The target was an RNA-binding protein from Thermodesulfobacteriota, or possibly one domain of it.

Target sequence: MCQAKIWVRVGSQEKEIAKDITQLEINGDELILKTFFEAPKRIKGKIKEIDFLKGKVLIESDVFPE

Starting minibinder: MRIEKSVEEESENEIEARMRITSDDGDEVVLRVSGLKGEPARRVRGVSEREIAMLARNLKFSPAQEREFREALRELEREAAAQ

Modelled complex:
Amino acid sequence: MCQAKIWVRVGSQEKEIAKDITQLEINGDELILKTFFEAPKRIKGKIKEIDFLKGKVLIESDVFPE
Amino acid sequence: MRIEKSVEEESENEIEARMRITSDDGDEVVLRVSGLKGEPARRVRGVSEREIAMLARNLKFSPAQEREFREALRELEREAAAQ
Repeated sequence: MCQAKIWVRVGSQEKEIAKDITQLEINGDELILKTFFEAPKRIKGKIKEIDFLKGKVLIESDVFPE
Repeated sequence: MRIEKSVEEESENEIEARMRITSDDGDEVVLRVSGLKGEPARRVRGVSEREIAMLARNLKFSPAQEREFREALRELEREAAAQ
């Protein structure tokens, strides 16, 4: 199973905010990030880039999540 | 919906296949895949049926647009394999 790293971009800044994401769901303007190990995270943003070989997803948002 | 595809040489032995998808609303997603020269396009692996459905929801594809996206992805795989 390929596990994804999730990066968020706000303006010119990018941060890795999650790894080991096994499932990504879209609910309106929110993205729901699921892992094996933790409660799901919710991020307001849009998917802008997916690198399928490296397992990276870039989300553009107005704010970094906690 | 507009789909732009490219296949570029990353190194002597590697290629990068990209697809830029622009929705009617102007939202844009870039998909990156890579592979080894001379290998079948199976190196576009990791784009599962579930991932295609997720992207279709993200960009609000109609059924016809989803079919167009799938065909474009297959074409990209063939182009990458021809490198």

All structures and binding effects described here were predicted by computation, and none was measured.

The first mutant combined V47→L, in a binder loop that touched target F52, with L55→A, in helix 2, where the leucine lay against target I50. It was predicted to bind more weakly than the starting design, which remained the current lead. No reliable bound structure emerged. Alanine may have left a gap beside target I50, or the larger loop residue may have crowded target F52.

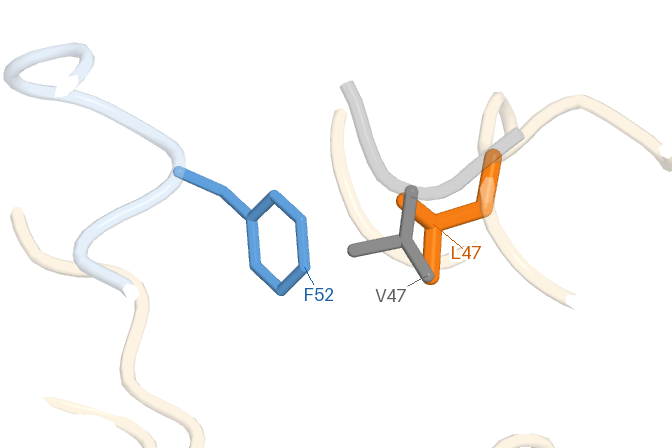
V47→L is overlaid on the starting pose, with the old side chain in gray, the new one in orange and target F52 in blue. These views use one predicted model apiece and draw its polar contacts as dashes; a bond that most other predictions lack is treated as absent in the text.

E28→K changed a strand 3 residue that only grazed target I47 and K48, while G46→L changed a helix 1 residue with no consistent target contact. Predicted affinity fell, and the binder's placement became uncertain. A positive charge near target K48 could have been unfavorable, as could added bulk in place of glycine.

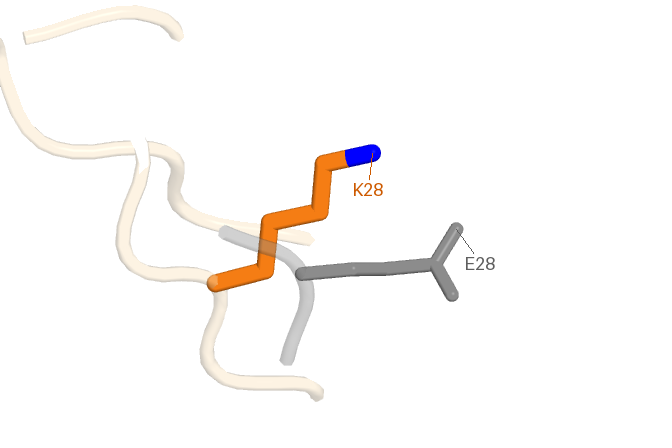
E28→K is shown with no target residue near enough to draw.

G46→S, at the same noncontacting position, was paired with M54→F in helix 2, where methionine nestled against target L24, I26 and I47. This mutant scored below the current lead. Its contacts could not be assigned, but a rigid ring may have fitted that aliphatic patch less well than flexible methionine. The serine could also have contributed.

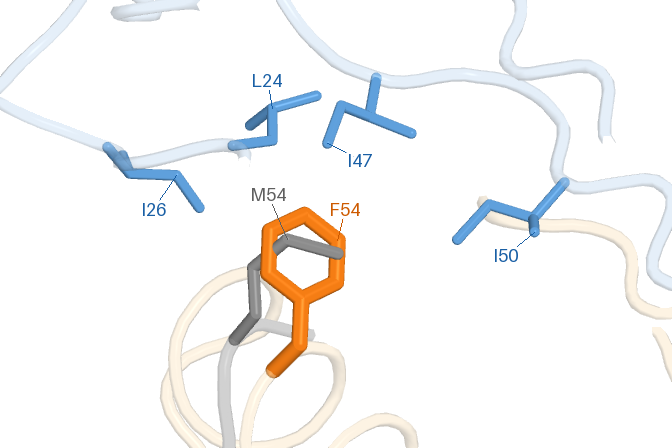
M54→F appears with target L24, I26, I47 and I50.

E51→Q removed the charge from a helix 2 glutamate that leaned on target F52. The mutation was predicted to be damaging and left no dependable model of the complex. Glutamine is nearly the same size as glutamate, so the original packing contact did not explain the loss.

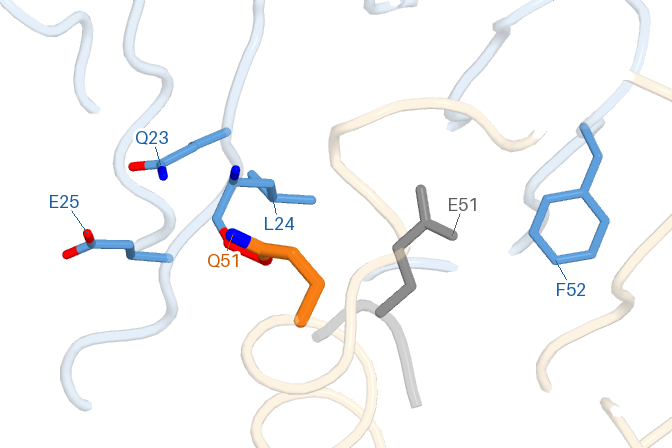
E51→Q is shown near target Q23, L24, E25 and F52.

E28→W put a large aromatic group where glutamate had brushed target I47 and K48. The result was probably a predicted loss. With the binding mode unresolved, there was no evidence that tryptophan could turn this marginal contact into useful packing.

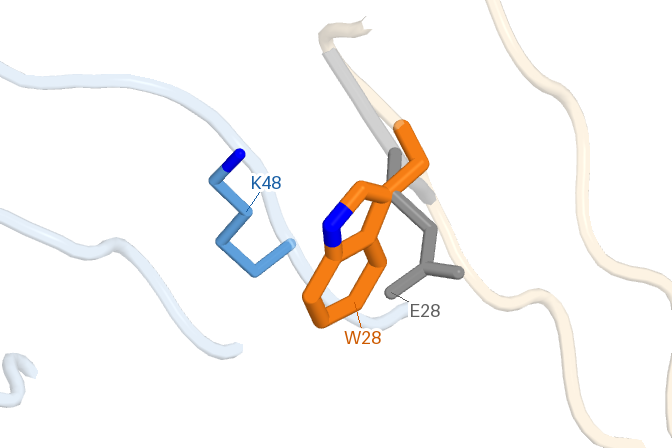
E28→W is drawn beside target K48.

V29→K replaced the next residue of strand 3, which also made only glancing contact with target I47 and K48. Predicted affinity fell, with no clear docking position. Lysine may have been repelled by target K48, and the strand also lost a residue that favors β structure.

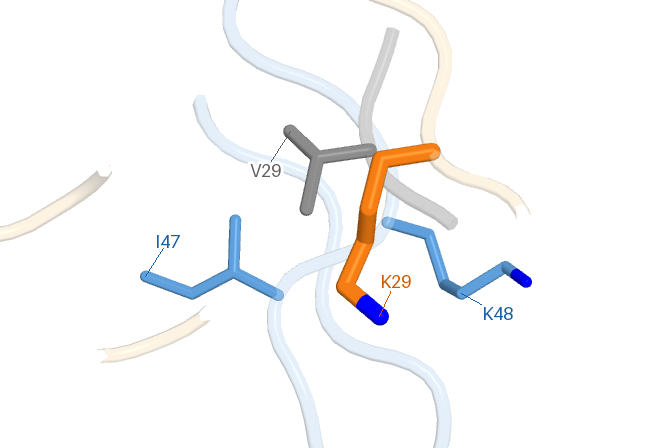
V29→K appears with target I47 and K48.

R32→M was combined with L55→P. Binder R32, in strand 3, had lain against target E49 and D51, formed a salt bridge with the former, and shared backbone hydrogen bonds with target I50 and F52. Binder L55 had touched target I50. The pair was predicted to be damaging, and the complex was poorly defined. Methionine cannot make a salt bridge and proline tends to break helices, so either could have been responsible.

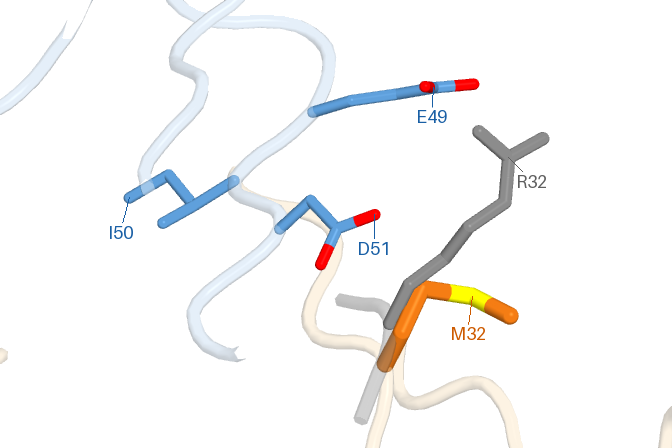
R32→M is shown with target E49, I50 and D51.

D27→K and V30→L both altered strand 3, where the aspartate formed a salt bridge with target K46 and the valine's backbone paired with target K48 and I50. The mutant was predicted to bind more weakly and could not be placed reliably. Charge reversal opposite target K46 was a plausible cause, although the two mutations were not separated.

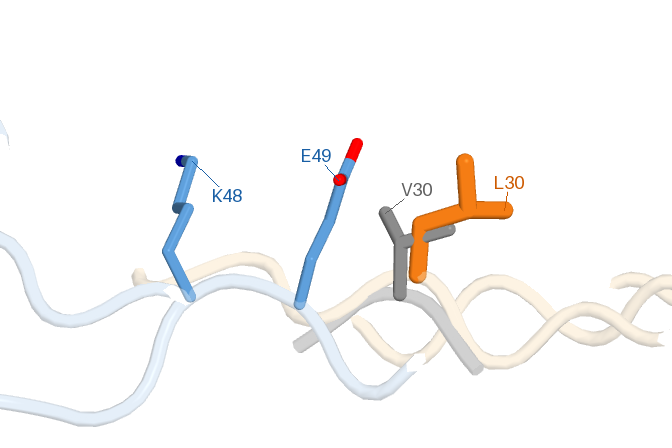
V30→L is drawn next to target K48 and E49.

L31→Y changed a strand 3 leucine that rested on target I50 and F52. It scored below the current lead, without a trustworthy set of new contacts. Tyrosine's broad ring and polar hydroxyl may have been hard to accommodate against these hydrophobic residues.

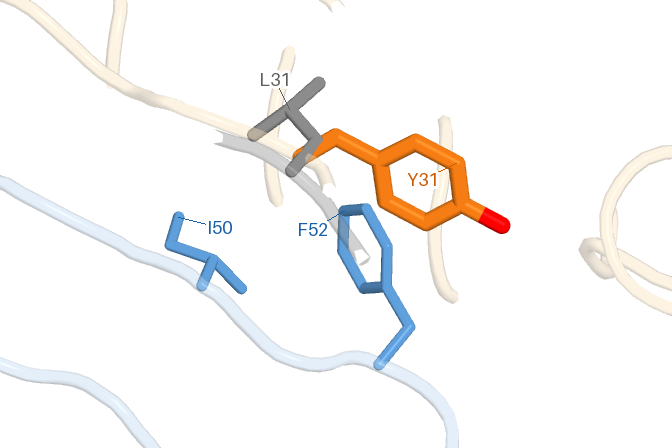
L31→Y appears with target I50 and F52.

V29→Y, at the fringe of target I47 and K48, came with G46→L, where glycine had no regular partner on the target. Together they gave a predicted loss and an uncertain bound arrangement. Both positions had been altered in earlier losses, so either larger side chain might have disturbed the binder's own packing.

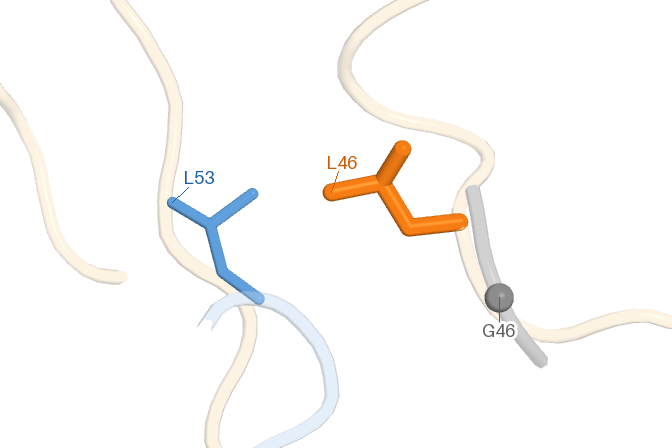
G46→L is superimposed on the starting pose near target L53.

E28→F and L55→F introduced two rings, one where glutamate skimmed target I47 and K48, the other where leucine met target I50. Predicted affinity fell. No convincing interface was modelled, but the result fitted the idea that binder position 55 suited leucine's shape, or that position 28 favored its glutamate.

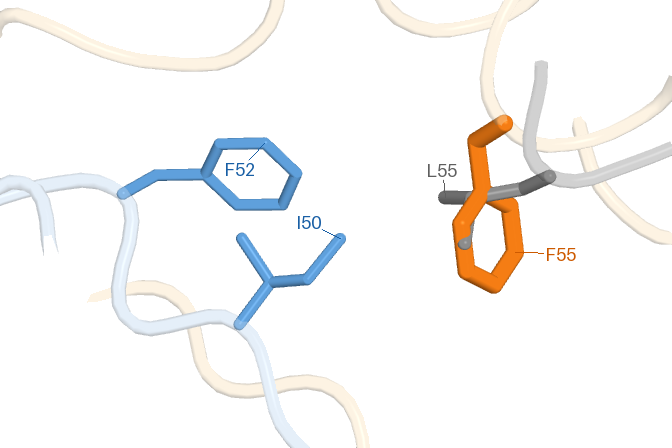
L55→F is laid onto the starting pose with target I50 and F52.

V30→Q changed the residue whose backbone bonded to target K48 and I50, and G46→F enlarged the noncontacting glycine of helix 1. This combination was predicted to be damaging, and its orientation on the target was unclear. Glutamine's lower preference for strands, or crowding by phenylalanine, could have accounted for it.

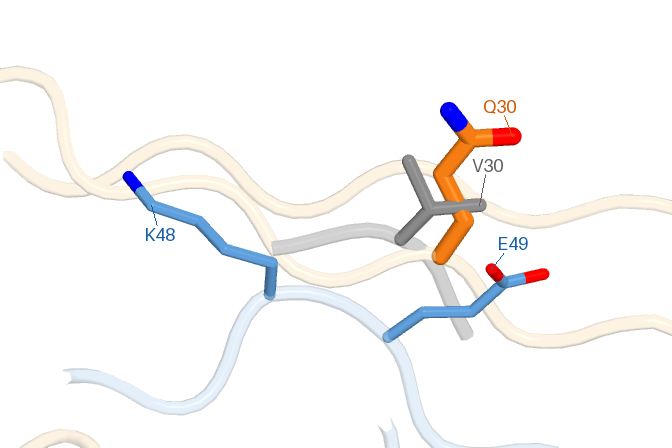
V30→Q is shown beside target K48 and E49.

V47→N and E51→R replaced two binder residues that both touched target F52. The mutant scored below the current lead and yielded no dependable contacts. Asparagine may have offered the target's ring a poorer surface than valine, while arginine reversed a charge whose removal had already been unfavorable.

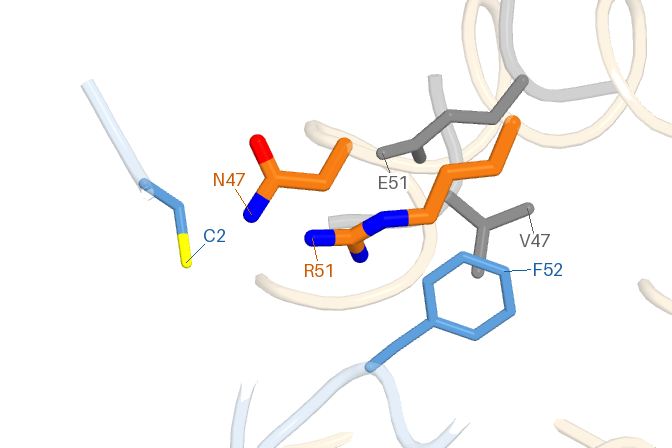
E51→R and V47→N are overlaid on the starting pose with target C2 and F52.

V30→L was next paired with V33→F, also in strand 3. Binder V30 had made backbone hydrogen bonds with target K48 and I50, and binder V33 had touched target F52. Predicted affinity rose sharply, and this mutant became the current lead. Binder L30 kept the backbone bonds and added packing against target E49, while binder F33 stayed on target F52. Elsewhere, binder R43 reached target F52, and binder R57 hydrogen-bonded to the backbone of target I26. The larger side chains probably covered more surface along the paired strand, with an aromatic partner suiting target F52, but neither mutation was tested alone.

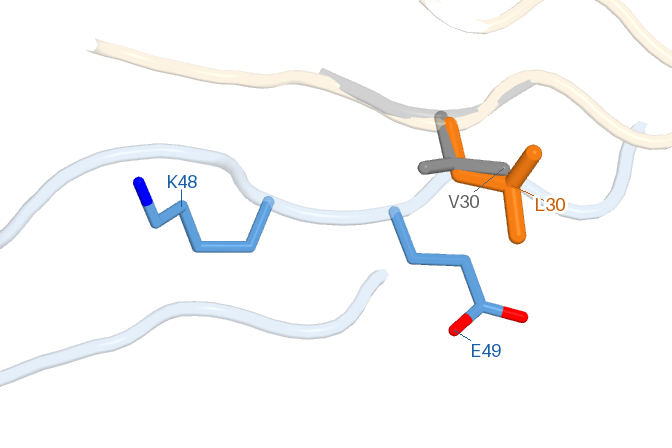
V30→L appears alongside target K48 and E49.

In helix 2, E51→I replaced a residue lying against target F52, and R57→Y replaced the arginine bonded to the backbone of target I26. The mutant was predicted to bind more weakly than the current lead and was not kept. Isoleucine still touched target F52, while tyrosine rested on target I26 and bonded to the backbone of target G28. Binder R43 gained contact with target L53, but binder S34, L55 and N58 lost their packing against target L53, I50 and I47, respectively. A shift in how the helix sat may have cost more than the new contacts supplied.

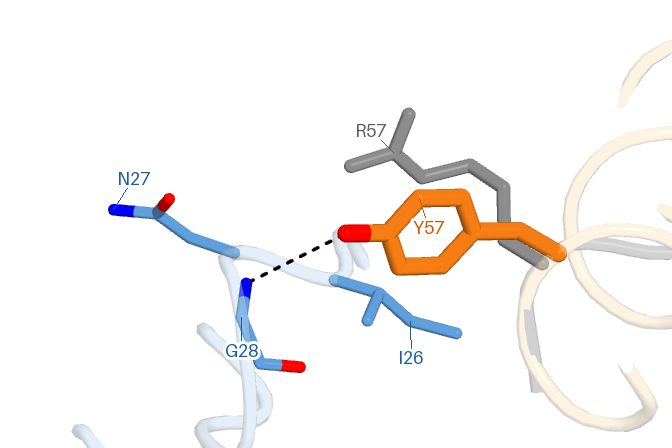
R57→Y is shown with target I26, N27 and G28.

S34→P changed a strand 3 serine that touched target L53. This single mutation produced a large predicted gain and was carried forward. Proline lay against both target D51 and L53. Binder E28 gained a backbone hydrogen bond to target K48, binder V29 settled onto target I47, and binder R43 moved from target F52 to L53. Packing was lost between binder R32 and target D51, and between binder E51 and target F52. Proline's ring probably offered a better nonpolar surface to the target's leucine, and its restricted backbone may have steadied the strand pairing.

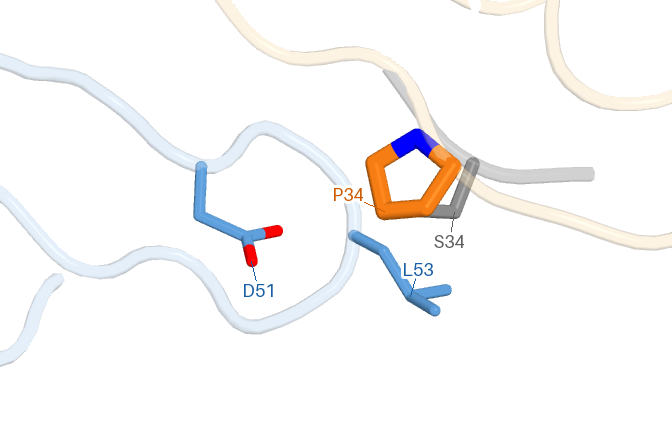
S34→P is drawn with target D51 and L53.

P40→V, at a helix 1 position without lasting target contact, accompanied N58→H in helix 2, where asparagine touched target I47 and hydrogen-bonded to its backbone. The pair was predicted to be advantageous, and both mutations entered the current lead. Histidine kept those interactions and also reached target I26 and K46, while valine remained off the interface. Binder K60 also no longer sat close to the like-charged target K46. The ring's wider coverage and reduced repulsion were plausible reasons, though replacing proline might also have stabilized helix 1.

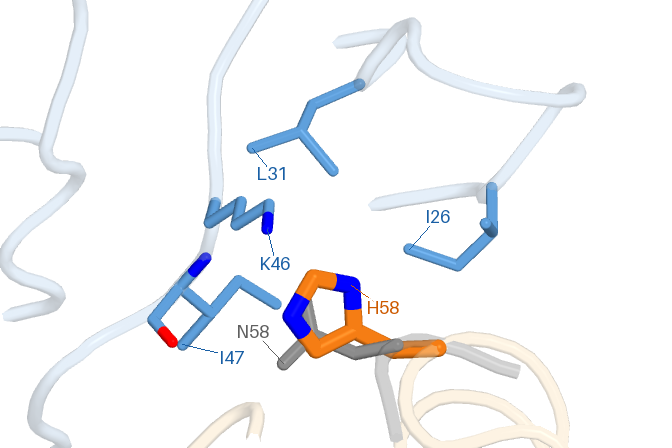
N58→H appears among target I26, L31, K46 and I47.

L30→V restored the original valine where leucine had touched target E49 and paired with the backbone of target K48 and I50. With it, H58→Y replaced the histidine lying against target I26, K46 and I47. The pair was predicted to be tolerated, scoring about level with the current lead, which was retained. Valine kept the backbone bonds but lost target E49, while tyrosine preserved histidine's contacts and added target L31. Binder R50 traded packing on target Q23 for a hydrogen bond to the backbone of target T22, and binder M54 lost target I47. Both mutations may have been nearly neutral, or their effects may have cancelled.

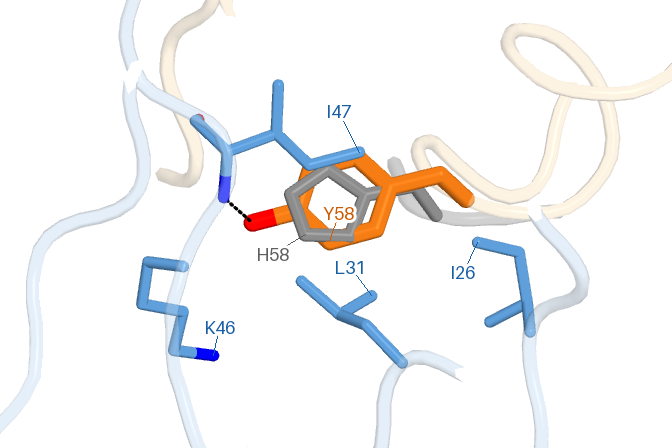
H58→Y is shown with target I26, L31, K46 and I47.

D27→W replaced the strand 3 aspartate that lay against target K46 and formed a salt bridge with it. Predicted affinity fell steeply. Tryptophan still touched that lysine and made a hydrogen bond to the backbone of target I47, but the salt bridge was gone. Together with the earlier mutant containing D27→K, this suggested that negative charge mattered more here than added surface.

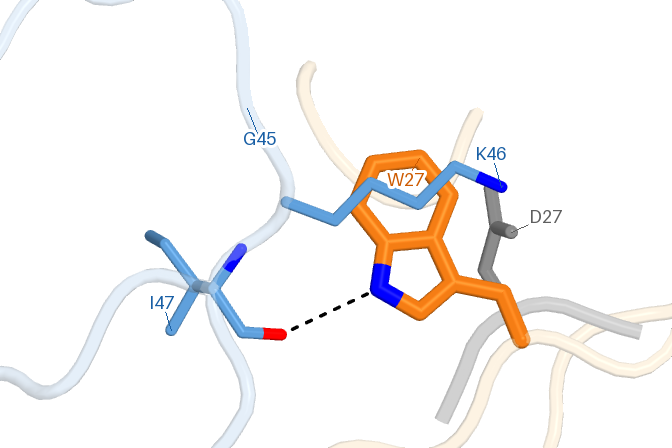
D27→W is drawn beside target G45, K46 and I47.

The best design overall carried V30→L, V33→F, S34→P, P40→V and N58→H. It had a well-defined modelled interface and was predicted to bind far more tightly than the starting design.

Final sequence: MRIEKSVEEESENEIEARMRITSDDGDEVLLRFPGLKGEVARRVRGVSEREIAMLARHLKFSPAQEREFREALRELEREAAAQ

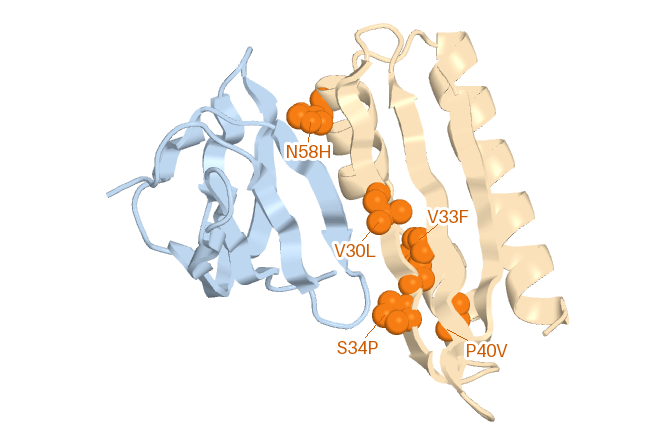
The whole final complex is shown with the target in pale blue, the binder in pale orange and the side chains that differ from the start as orange spheres.

The predictions favored a binder whose strand 3 paired, through the backbone of positions 30 and 32, with target K48, I50 and F52. Complementary charges accompanied that pairing, with binder D27 facing target K46 and binder R32 facing target E49 and D51. Around target I50, F52 and L53, the preferred surface was largely nonpolar: leucine at binder position 31, phenylalanine at 33 (introduced with leucine at 30), proline at 34 and valine at 47, joined by binder R43. Only the proline's benefit was shown in isolation.

Helix 2 covered the patch around target L24, I26 and I47 with a flexible methionine at 54, a hydrogen-bonding arginine at 57 and a polar ring at 58, where histidine and tyrosine both appeared to fit. Binder R50 and E51 added hydrogen bonds to target Q23 and the backbone of target M1, respectively.

The predictions argued against giving up the acidic residues at binder positions 27 and 51, against lysine at 29 or tyrosine at 31, and probably against tryptophan at 28. Mutants that replaced binder R32, G46, V47, M54, L55 or R57 also scored lower, although each carried a second mutation that could have shared the blame.